# A nanobody against a DUF1413 domain protein

The starting design is a nanobody (VHH) that sits across a helix and a neighboring strand of its target, a DUF1413 domain-containing protein from Bacillota. All structures and effects described here are computed, not measured.

Target sequence: MDYSELFEGARKQISIIPDEQIFLAKDLFTGAEWNQLQKGEKLSFGKRFKNAVIDGKFPDVVYIGKAPNNSAQYKKTKRKERNNDETVNL

Starting nanobody: QVQLVESGGGSAQPGGSLRLSCAVSGSIRGLLLMGWFRQAPGKQRELVARINLYLGEINYADSVKGRFTISRDNGWNTVYLQSNSLKPEDSAVYYCNVGRDDDDDSDSYGYWGQGTQVTVSS

The predicted pose of the binder on its target:
């Protein structure tokens, strides 16, 4: 399993997500792409992606908590928030 | 870097009230949960109350539900814990905390205040 390809795909999709949009990890892929992953691969990607977001590897994304179905939720940040030296909007 | 400074601790009688404050300085960007933990001597630190910074969801420990209220100002400069109907088992050091993660490994991902002692007479 090559997580670097999955992360490359995630970065590409994140670049076109509108500011302030809330999304799930699976939303970074087509249904066909996501459904090719086994359950364990989906869980492993989800954890790796969350950790990468928390660690700042995706500066245009923040982790905002879990949906009612326990899925991790993320938000695309505004341009000024992505620069780290700007005022933070919550 | 975030700095957290607690105040408002002290002594109370059973049934009394205290209002704890946490002064927050620095950037909270990328952080997730802000709230209060407490630790009594010889016990593990336990969650008291916390707020999700983005979703606004509030969680209370069962032991304080209905008695304690967490709140904050509009800019997240101060977070409060209004602690009513105090009991001797509420005696502990209370810590303000902000963390990045909602998983069990929270101590490695957050910022902690110095703590403020709450003592309720038995």
């Amino acid at each position: 399993m090559d997580y670097s390809e999955l992360f490359e795909g995630a970065r590409k999709q994140i670049s076109i997500i509108p500011d302030e949009q809330i999304f799930l990890a699976k939303d970074l892929f087509t249904g066909a792409e996501w459904n090719q992953l086994q359950k364990g691969e989906k869980l492993s990607f989800g954890k790796r992606f969350k950790n990468a977001v928390i660690d700042g590897k995706f500066p245009d994304v923040v982790y905002i908590g879990k949906a009612p179905n326990n899925s991790a939720q993320y938000k695309k940040t505004k341009r000024k928030e992505r620069n780290n030296d700007e005022t933070v909007n919550l | 870097q975030v700095q957290l400074v607690e105040s408002g601790g002290g002594s109370a009688q059973p049934g009394g009230s205290l209002r704890l404050s946490c002064a927050v300085s620095g950037s909270i960007r990328g952080l997730l949960l802000m709230g209060w933990f407490r630790q009594a001597p010889g016990k593990q630190r336990e969650l008291v109350a916390r707020i999700n910074l983005y979703l606004g969801e509030i969680n209370y420990a069962d032991s304080v539900k209905g008695r304690f209220t967490i709140s904050r100002d509009n800019g997240w400069n101060t977070v409060y814990l209004q602690s009513n109907s105090l009991k001797p088992e509420d005696s502990a050091v209370y810590y303000c905390n902000v963390g990045r993660d909602d998983d069990d490994d929270s101590d490695s991902y957050g910022y902690w205040g110095q703590g403020t002692q709450v003592t309720v007479s038995s």

Residues are numbered sequentially along each chain, not by an antibody scheme.

CDR1 and CDR2 cover the strand. The nanobody's Leu32 rests on target Tyr63 and Ile64, its Tyr54 on Val62 and Ile64, and its Leu55 on Ile64. Nanobody Asn52 and Arg29 hydrogen-bond to the target backbone at Ile64 and Pro59, respectively.

CDR3 brings in charge. Its Asp101, Asp102 and Asp103 all form salt bridges with Lys50 on the target helix, and Asp103 also reaches Lys66. Asp102 engages target Tyr63 as well, while Arg100 and Asp101 lie against target Ile54.

Every substitution below is in the nanobody, made on the best design so far and judged against it. Only designs that improve on it are carried forward.

## Asp102→Tyr

The Asp102→Tyr variant's predicted engagement with the target fades sharply. The aspartate pairs with target Lys50 and both hydrogen-bonds to and leans on Tyr63, linking helix and strand. With tyrosine, the nanobody has no reliable placement. A bulky, neutral ring is probably a poor substitute for a compact carboxylate here.

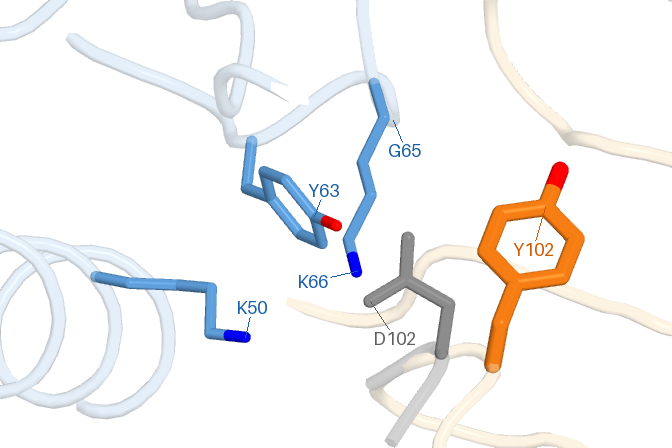
Asp102→Tyr near target Lys50, Tyr63 and Lys66, with the old side chain in gray, the new one in orange and target residues in blue. Dashes in these pictures mark polar contacts in a single prediction; a bond that most other predictions lack is treated as absent in the text.

## Arg100→Tyr

For Arg100→Tyr, the prediction is severely impaired binding. Arginine's only steady contact is with target Ile54, yet the tyrosine design finds no convincing position on the target. That modest contact hardly explains so large a loss.

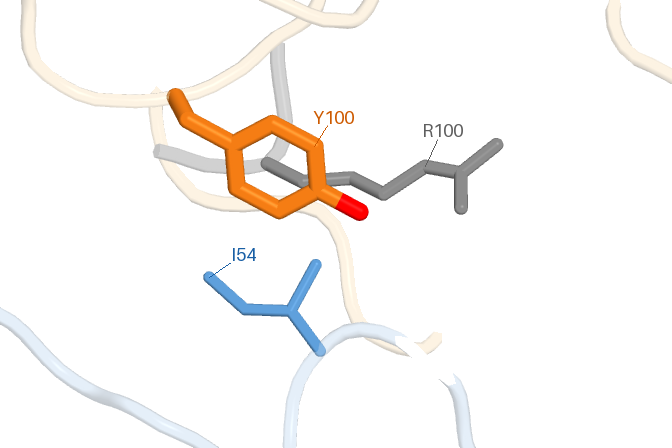
Arg100→Tyr beside target Ile54.

## Leu32→His

Taken on its own, Leu32→His appears to strongly disfavor binding in the model. Leucine, in CDR1, fits against target Tyr63 and Ile64, whereas histidine leaves the docking uncertain. A flat, polar ring presumably suits this greasy patch less well than a branched hydrocarbon.

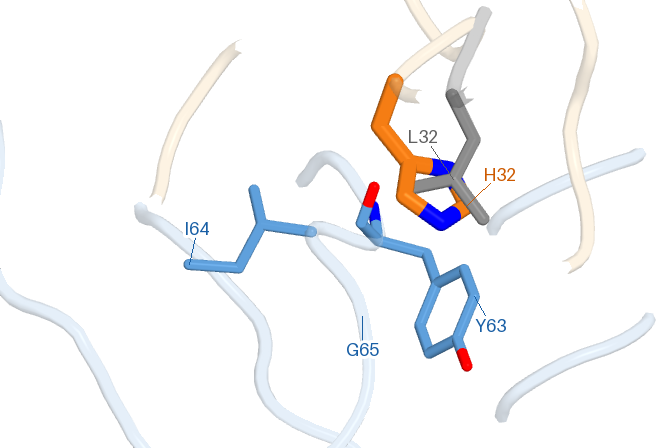
Leu32→His near target Tyr63, Ile64 and Gly65.

## Arg100→Ile

The expected consequence of Arg100→Ile is greatly weakened binding. Isoleucine is chemically a natural partner for target Ile54, which the arginine touches, but no dependable complex emerges. Since tyrosine also fails, arginine's charge or flexibility may matter, perhaps in shaping this very acidic loop.

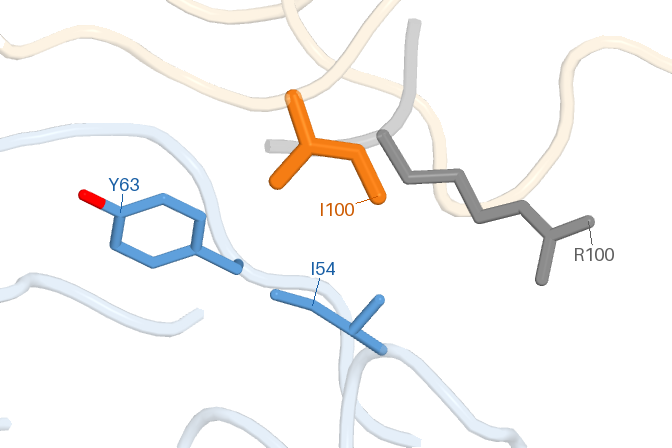
Arg100→Ile near target Ile54 and Tyr63.

## Asp101→Glu

Should Asp101→Glu be made, recognition of the target is predicted to deteriorate. Aspartate bridges to target Lys50 and sits against Ile54; glutamate loses the bridge and only grazes Ile54. The charge is unchanged, so the extra methylene probably carries the carboxylate out of position.

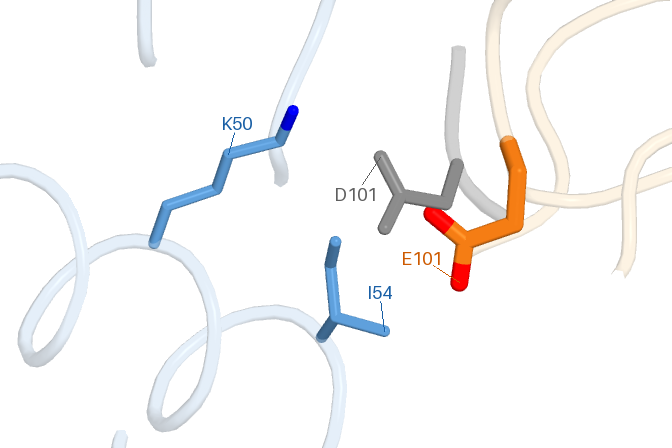
Asp101→Glu beside target Lys50 and Ile54.

## Leu32→Met

The Leu32→Met variant's computed engagement with the target falls steeply. Leucine's contact with target Tyr63 and Ile64 gives way to a complex that cannot be placed with confidence. Methionine is hydrophobic too, so this result and the histidine one suggest that the site selects for leucine's shape.

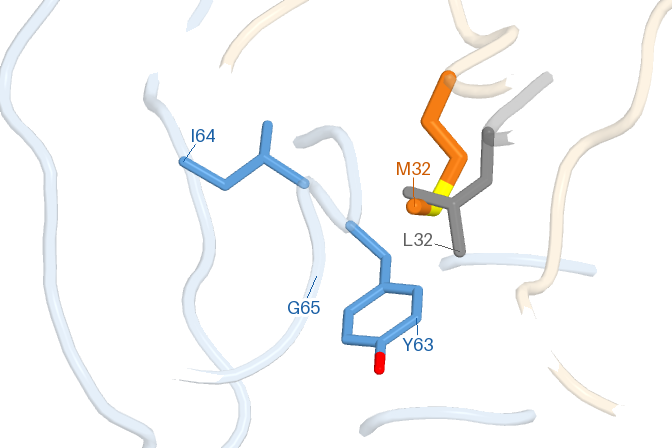
Leu32→Met near target Tyr63, Ile64 and Gly65.

## Ile28→Phe

For Ile28→Phe, the model gives essentially unaltered binding. Isoleucine, in CDR1, has no steady partner, while phenylalanine meets Leu90 at the very end of the target chain. A contact with a possibly mobile terminus seems to be worth little, and Ile28 stays.

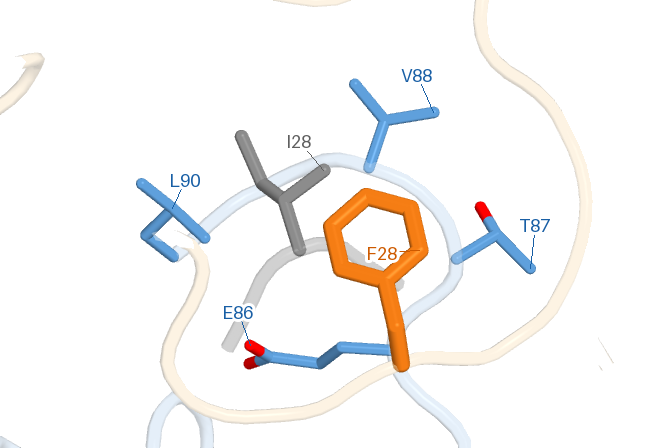
Ile28→Phe near target Glu86, Thr87, Val88 and Leu90, with the old nanobody laid onto the new pose.

## Asp102→Asn

By itself, Asp102→Asn is predicted to disfavor binding heavily. Asparagine has nearly the shape of aspartate and could in principle still hydrogen-bond to target Tyr63, but it cannot form the salt bridge with Lys50. No reliable binding mode remains. As tyrosine also removes the acid, negative charge is the likeliest requirement here.

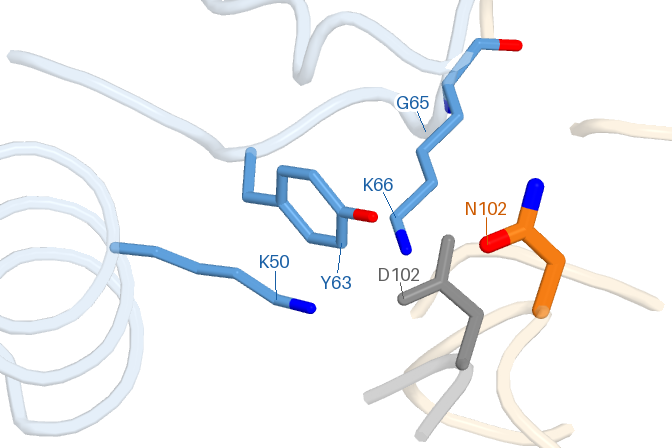
Asp102→Asn near target Lys50, Tyr63 and Lys66.

## Leu32→Ile/Leu53→Ala/Asp101→Ser/Asp103→Met

The modelled consequence of Leu32→Ile/Leu53→Ala/Asp101→Ser/Asp103→Met is much weaker binding. The set reshapes the side chain on target Tyr63 and Ile64 and removes acids that pair with Lys50 and Lys66; nanobody Leu53 has no steady contact to lose. The docking becomes unreliable, and no single substitution can be blamed.

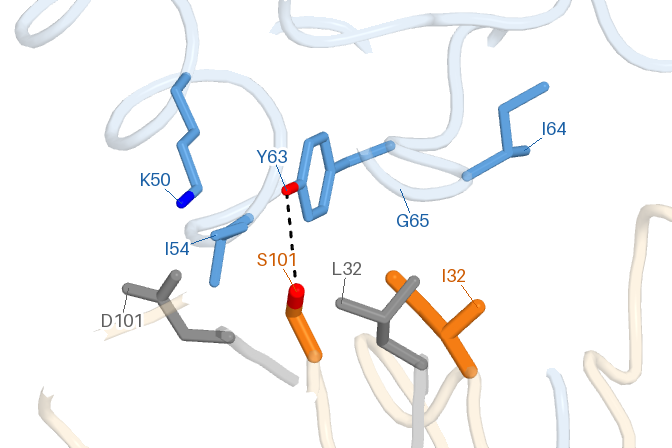
Leu32→Ile and Asp101→Ser near target Lys50, Ile54, Tyr63 and Ile64.

## Tyr109→Arg

With Tyr109→Arg, recognition of the target is expected to improve. The CDR3 tyrosine makes no lasting contact, but arginine hydrogen-bonds to target Asn51, lies along Ile54 and forms a salt bridge with Asp55. It seems well matched to this face of the helix, offering an aliphatic stem to the isoleucine and a charged tip to the polar residues. Nanobody Arg29 also picks up target Thr77. This becomes the best design so far.

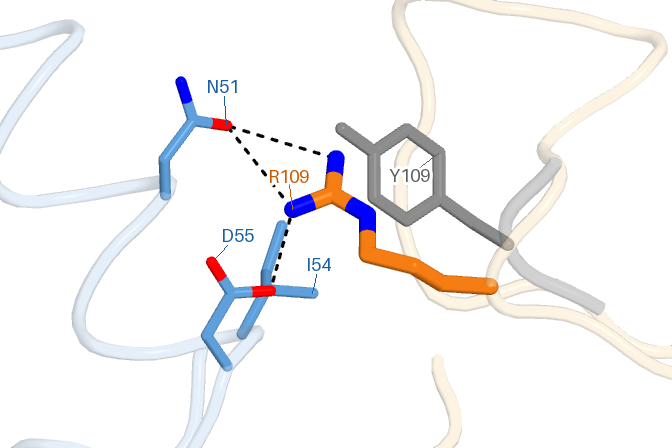
Tyr109→Arg beside target Asn51, Ile54 and Asp55.

## Ile28→Thr

The Ile28→Thr variant's predicted engagement with the target intensifies. Neither side chain makes steady contact, but the neighboring Arg29 moves from target Thr77 to Val62. The benefit may be indirect, through the way CDR1 sits, though the contacts do not settle this. Thr28 is carried forward with Arg109.

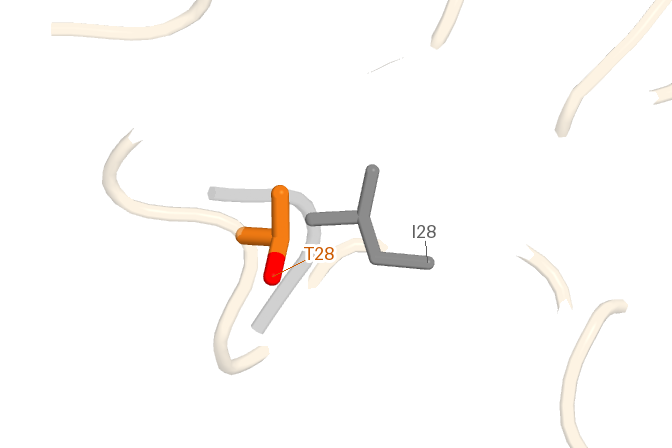
Ile28→Thr, with no target residue close enough to be drawn.

## Leu32→Tyr/Asn52→Gly/Asp101→Ala/Asp103→Glu

For Leu32→Tyr/Asn52→Gly/Asp101→Ala/Asp103→Glu, the prediction is badly impaired binding. A large ring replaces the leucine on target Tyr63 and Ile64, and glycine removes the side chain at the hydrogen bond to the Ile64 backbone. Of the acids facing target Lys50, one is lost and another lengthened. The complex is no longer well defined, and any of these could contribute.

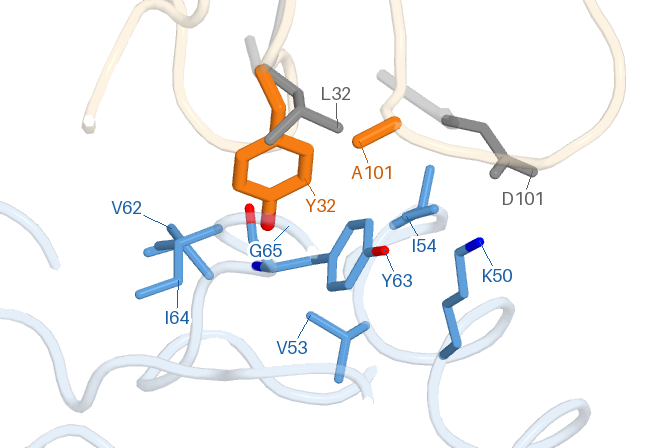
Leu32→Tyr and Asp101→Ala near target Lys50, Ile54, Tyr63 and Ile64, with the variant laid onto the earlier design's pose.

## Ser27→Arg/Tyr54→Asn/Asp102→Phe/Arg109→Gln

Taken together, Ser27→Arg/Tyr54→Asn/Asp102→Phe/Arg109→Gln appear to strongly disfavor binding in the model. Ser27 has no steady partner, but the other changes remove the ring over target Val62 and Ile64 and the charges paired with Lys50 and Asp55. The nanobody finds no settled position. This fits the earlier losses at Asp102 without isolating a cause.

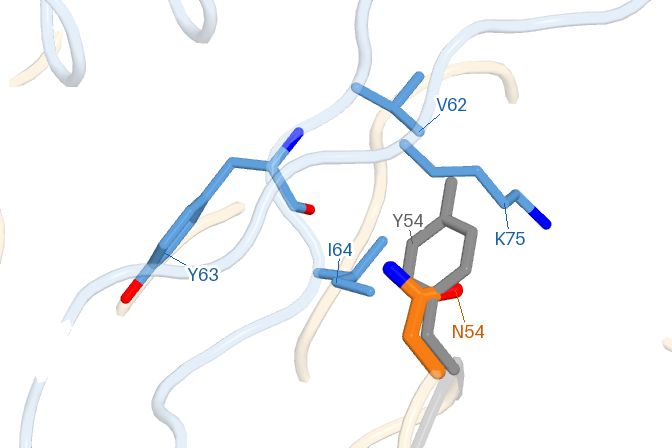
Tyr54→Asn near target Val62, Tyr63, Ile64 and Lys75, with the variant laid onto the earlier design's pose.

## Asp103→Phe

The computed consequence of Asp103→Phe is weakened binding. Aspartate pairs with target Lys50 and Lys66, while phenylalanine finds no steady partner, and nanobody Arg109 loses its hydrogen bond to Asn51. An acid seems better suited to these lysines, although the loss is milder than those at position 102.

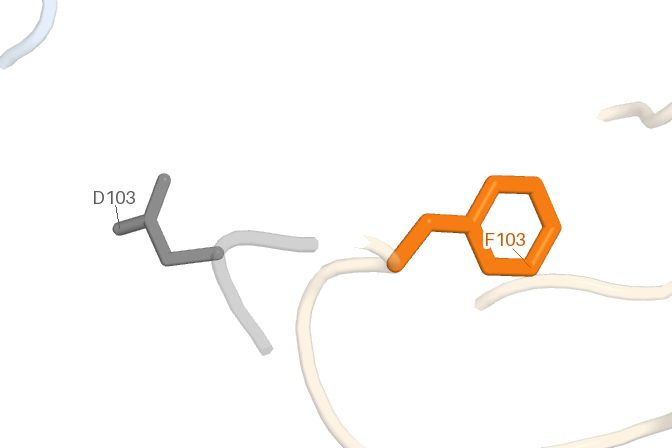
Asp103→Phe, with the old nanobody laid onto the new pose and no target residue close enough to be drawn.

## Gly99→Ser

Should Gly99→Ser be made, recognition of the target is predicted to continue much as before. Neither residue holds a contact at this CDR3 position. The adjacent Arg100 comes away from target Ile54 at no evident cost, which suggests that this contact is not arginine's main contribution. Gly99 stays for this step.

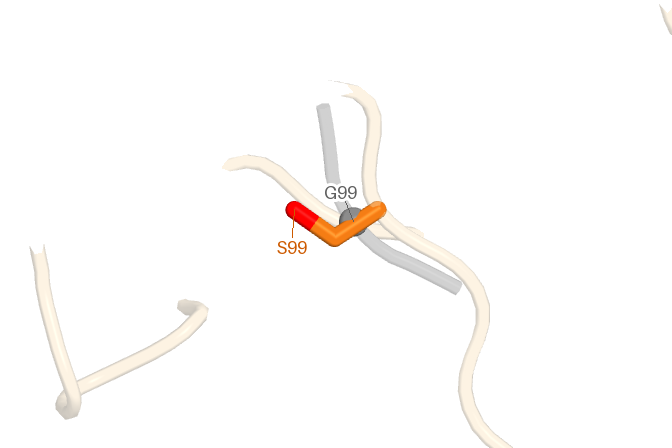
Gly99→Ser, with no target residue close enough to be drawn.

## Gly110→Thr

The Gly110→Thr variant's modelled engagement with the target remains steady. Although the position follows Arg109 in CDR3, neither glycine nor threonine makes a lasting contact. There appears to be room for a small side chain, and the best design so far is unchanged.

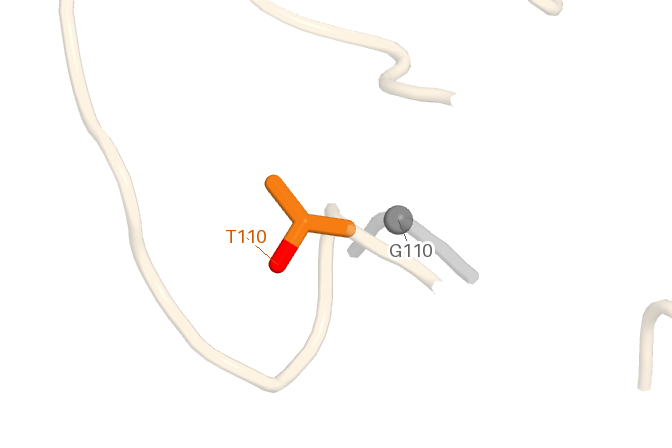
Gly110→Thr, with no target residue close enough to be drawn.

## Tyr54→Leu

For Tyr54→Leu, the model gives severely impaired binding. The CDR2 tyrosine covers target Val62 and Ile64, and with leucine no trustworthy complex forms. Hydrophobicity alone is apparently not enough: the ring's breadth may be needed to span these side chains, which would also fit the loss in the set containing asparagine here.

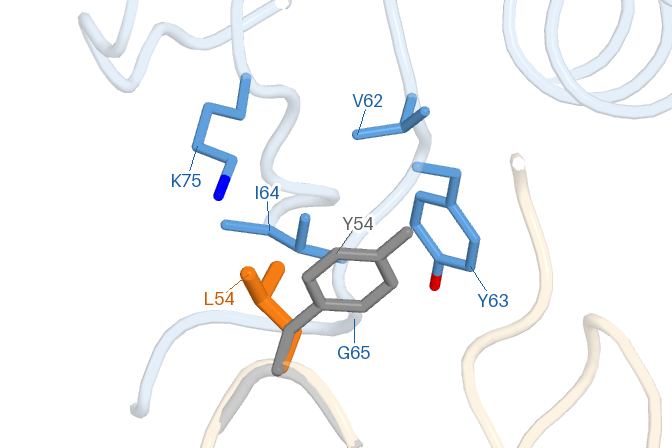
Tyr54→Leu near target Val62, Ile64 and Lys75, with the variant laid onto the earlier design's pose.

## Gly30→Pro/Gly99→Ser/Asp104→Pro/Gly110→Thr

As a group, Gly30→Pro/Gly99→Ser/Asp104→Pro/Gly110→Thr are predicted to favor binding. Gly30 only brushes target Val62, whereas proline settles against it. The other substituted positions make no steady contact before or after. Nanobody Arg29 leaves target Pro59 and Val62 to lie against Asp55 and hydrogen-bond to its backbone, and Arg100 loosens from Ile54.

Ser99 and Thr110 are each neutral alone, which points toward the prolines, perhaps through the new contact or stiffer loops. Neither proline is tested separately, however, and the gain could need the combination. The whole set is carried forward.

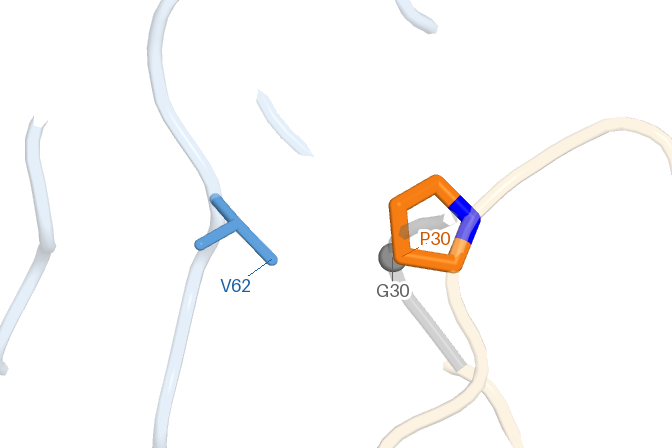
Gly30→Pro beside target Val62.

## Pro30→Tyr/Leu55→Tyr/Arg100→Gly/Asp103→Gln

The expected consequence of Pro30→Tyr/Leu55→Tyr/Arg100→Gly/Asp103→Gln is greatly weakened binding. Larger rings replace the proline on target Val62 and the leucine on Ile64 and Gly65. By now Arg100 only skims target Ile54 and Tyr63, and Asp103 only skims Lys50. The variant has no credible docking, possibly through crowding along the strand or a reshaped CDR3, but the effects cannot be separated.

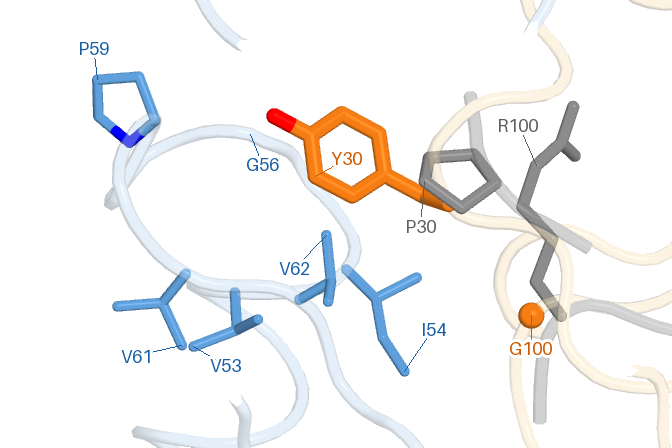
Pro30→Tyr and Arg100→Gly near target Ile54, Pro59, Val61 and Val62.

## The best design and what the target wants

The best design overall carries Ile28→Thr/Gly30→Pro/Gly99→Ser/Asp104→Pro/Tyr109→Arg/Gly110→Thr. It is predicted to bind far better than the start, with a confidently modelled interface.

Final nanobody: QVQLVESGGGSAQPGGSLRLSCAVSGSTRPLLLMGWFRQAPGKQRELVARINLYLGEINYADSVKGRFTISRDNGWNTVYLQSNSLKPEDSAVYYCNVSRDDDPDSDSRTYWGQGTQVTVSS

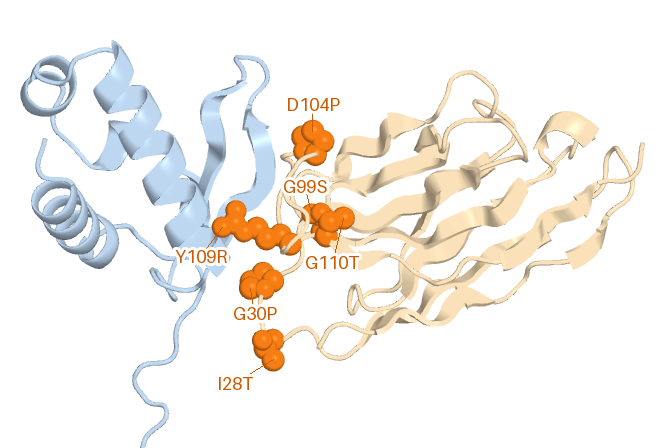
The final complex, with the target in pale blue, the nanobody in pale orange and the side chains that differ from the start as orange spheres.

Along the target strand, from Val62 to Gly65, the predictions favor closely fitted hydrophobic cover: leucine at nanobody position 32 and tyrosine at 54. Pro30, Leu55 and the Asn52 hydrogen bond to the target backbone complete that surface, though none is tested alone.

On the helix, they favor matched charges. Short acids at nanobody positions 101 and 102 hold target Lys50, and an arginine at 109 spans Asn51, Ile54 and Asp55, with nanobody Arg29 also meeting Asp55. Arg100 and Asp103 are worth keeping despite their faint final contacts, as is the small, polar Thr28.

The predictions argue against neutralizing Asp102, lengthening Asp101, putting hydrophobic residues at 100 or 103, or treating hydrophobic side chains at 32 and 54 as interchangeable. The room for change seems to lie at the rim, in positions that start with little or no contact with the target.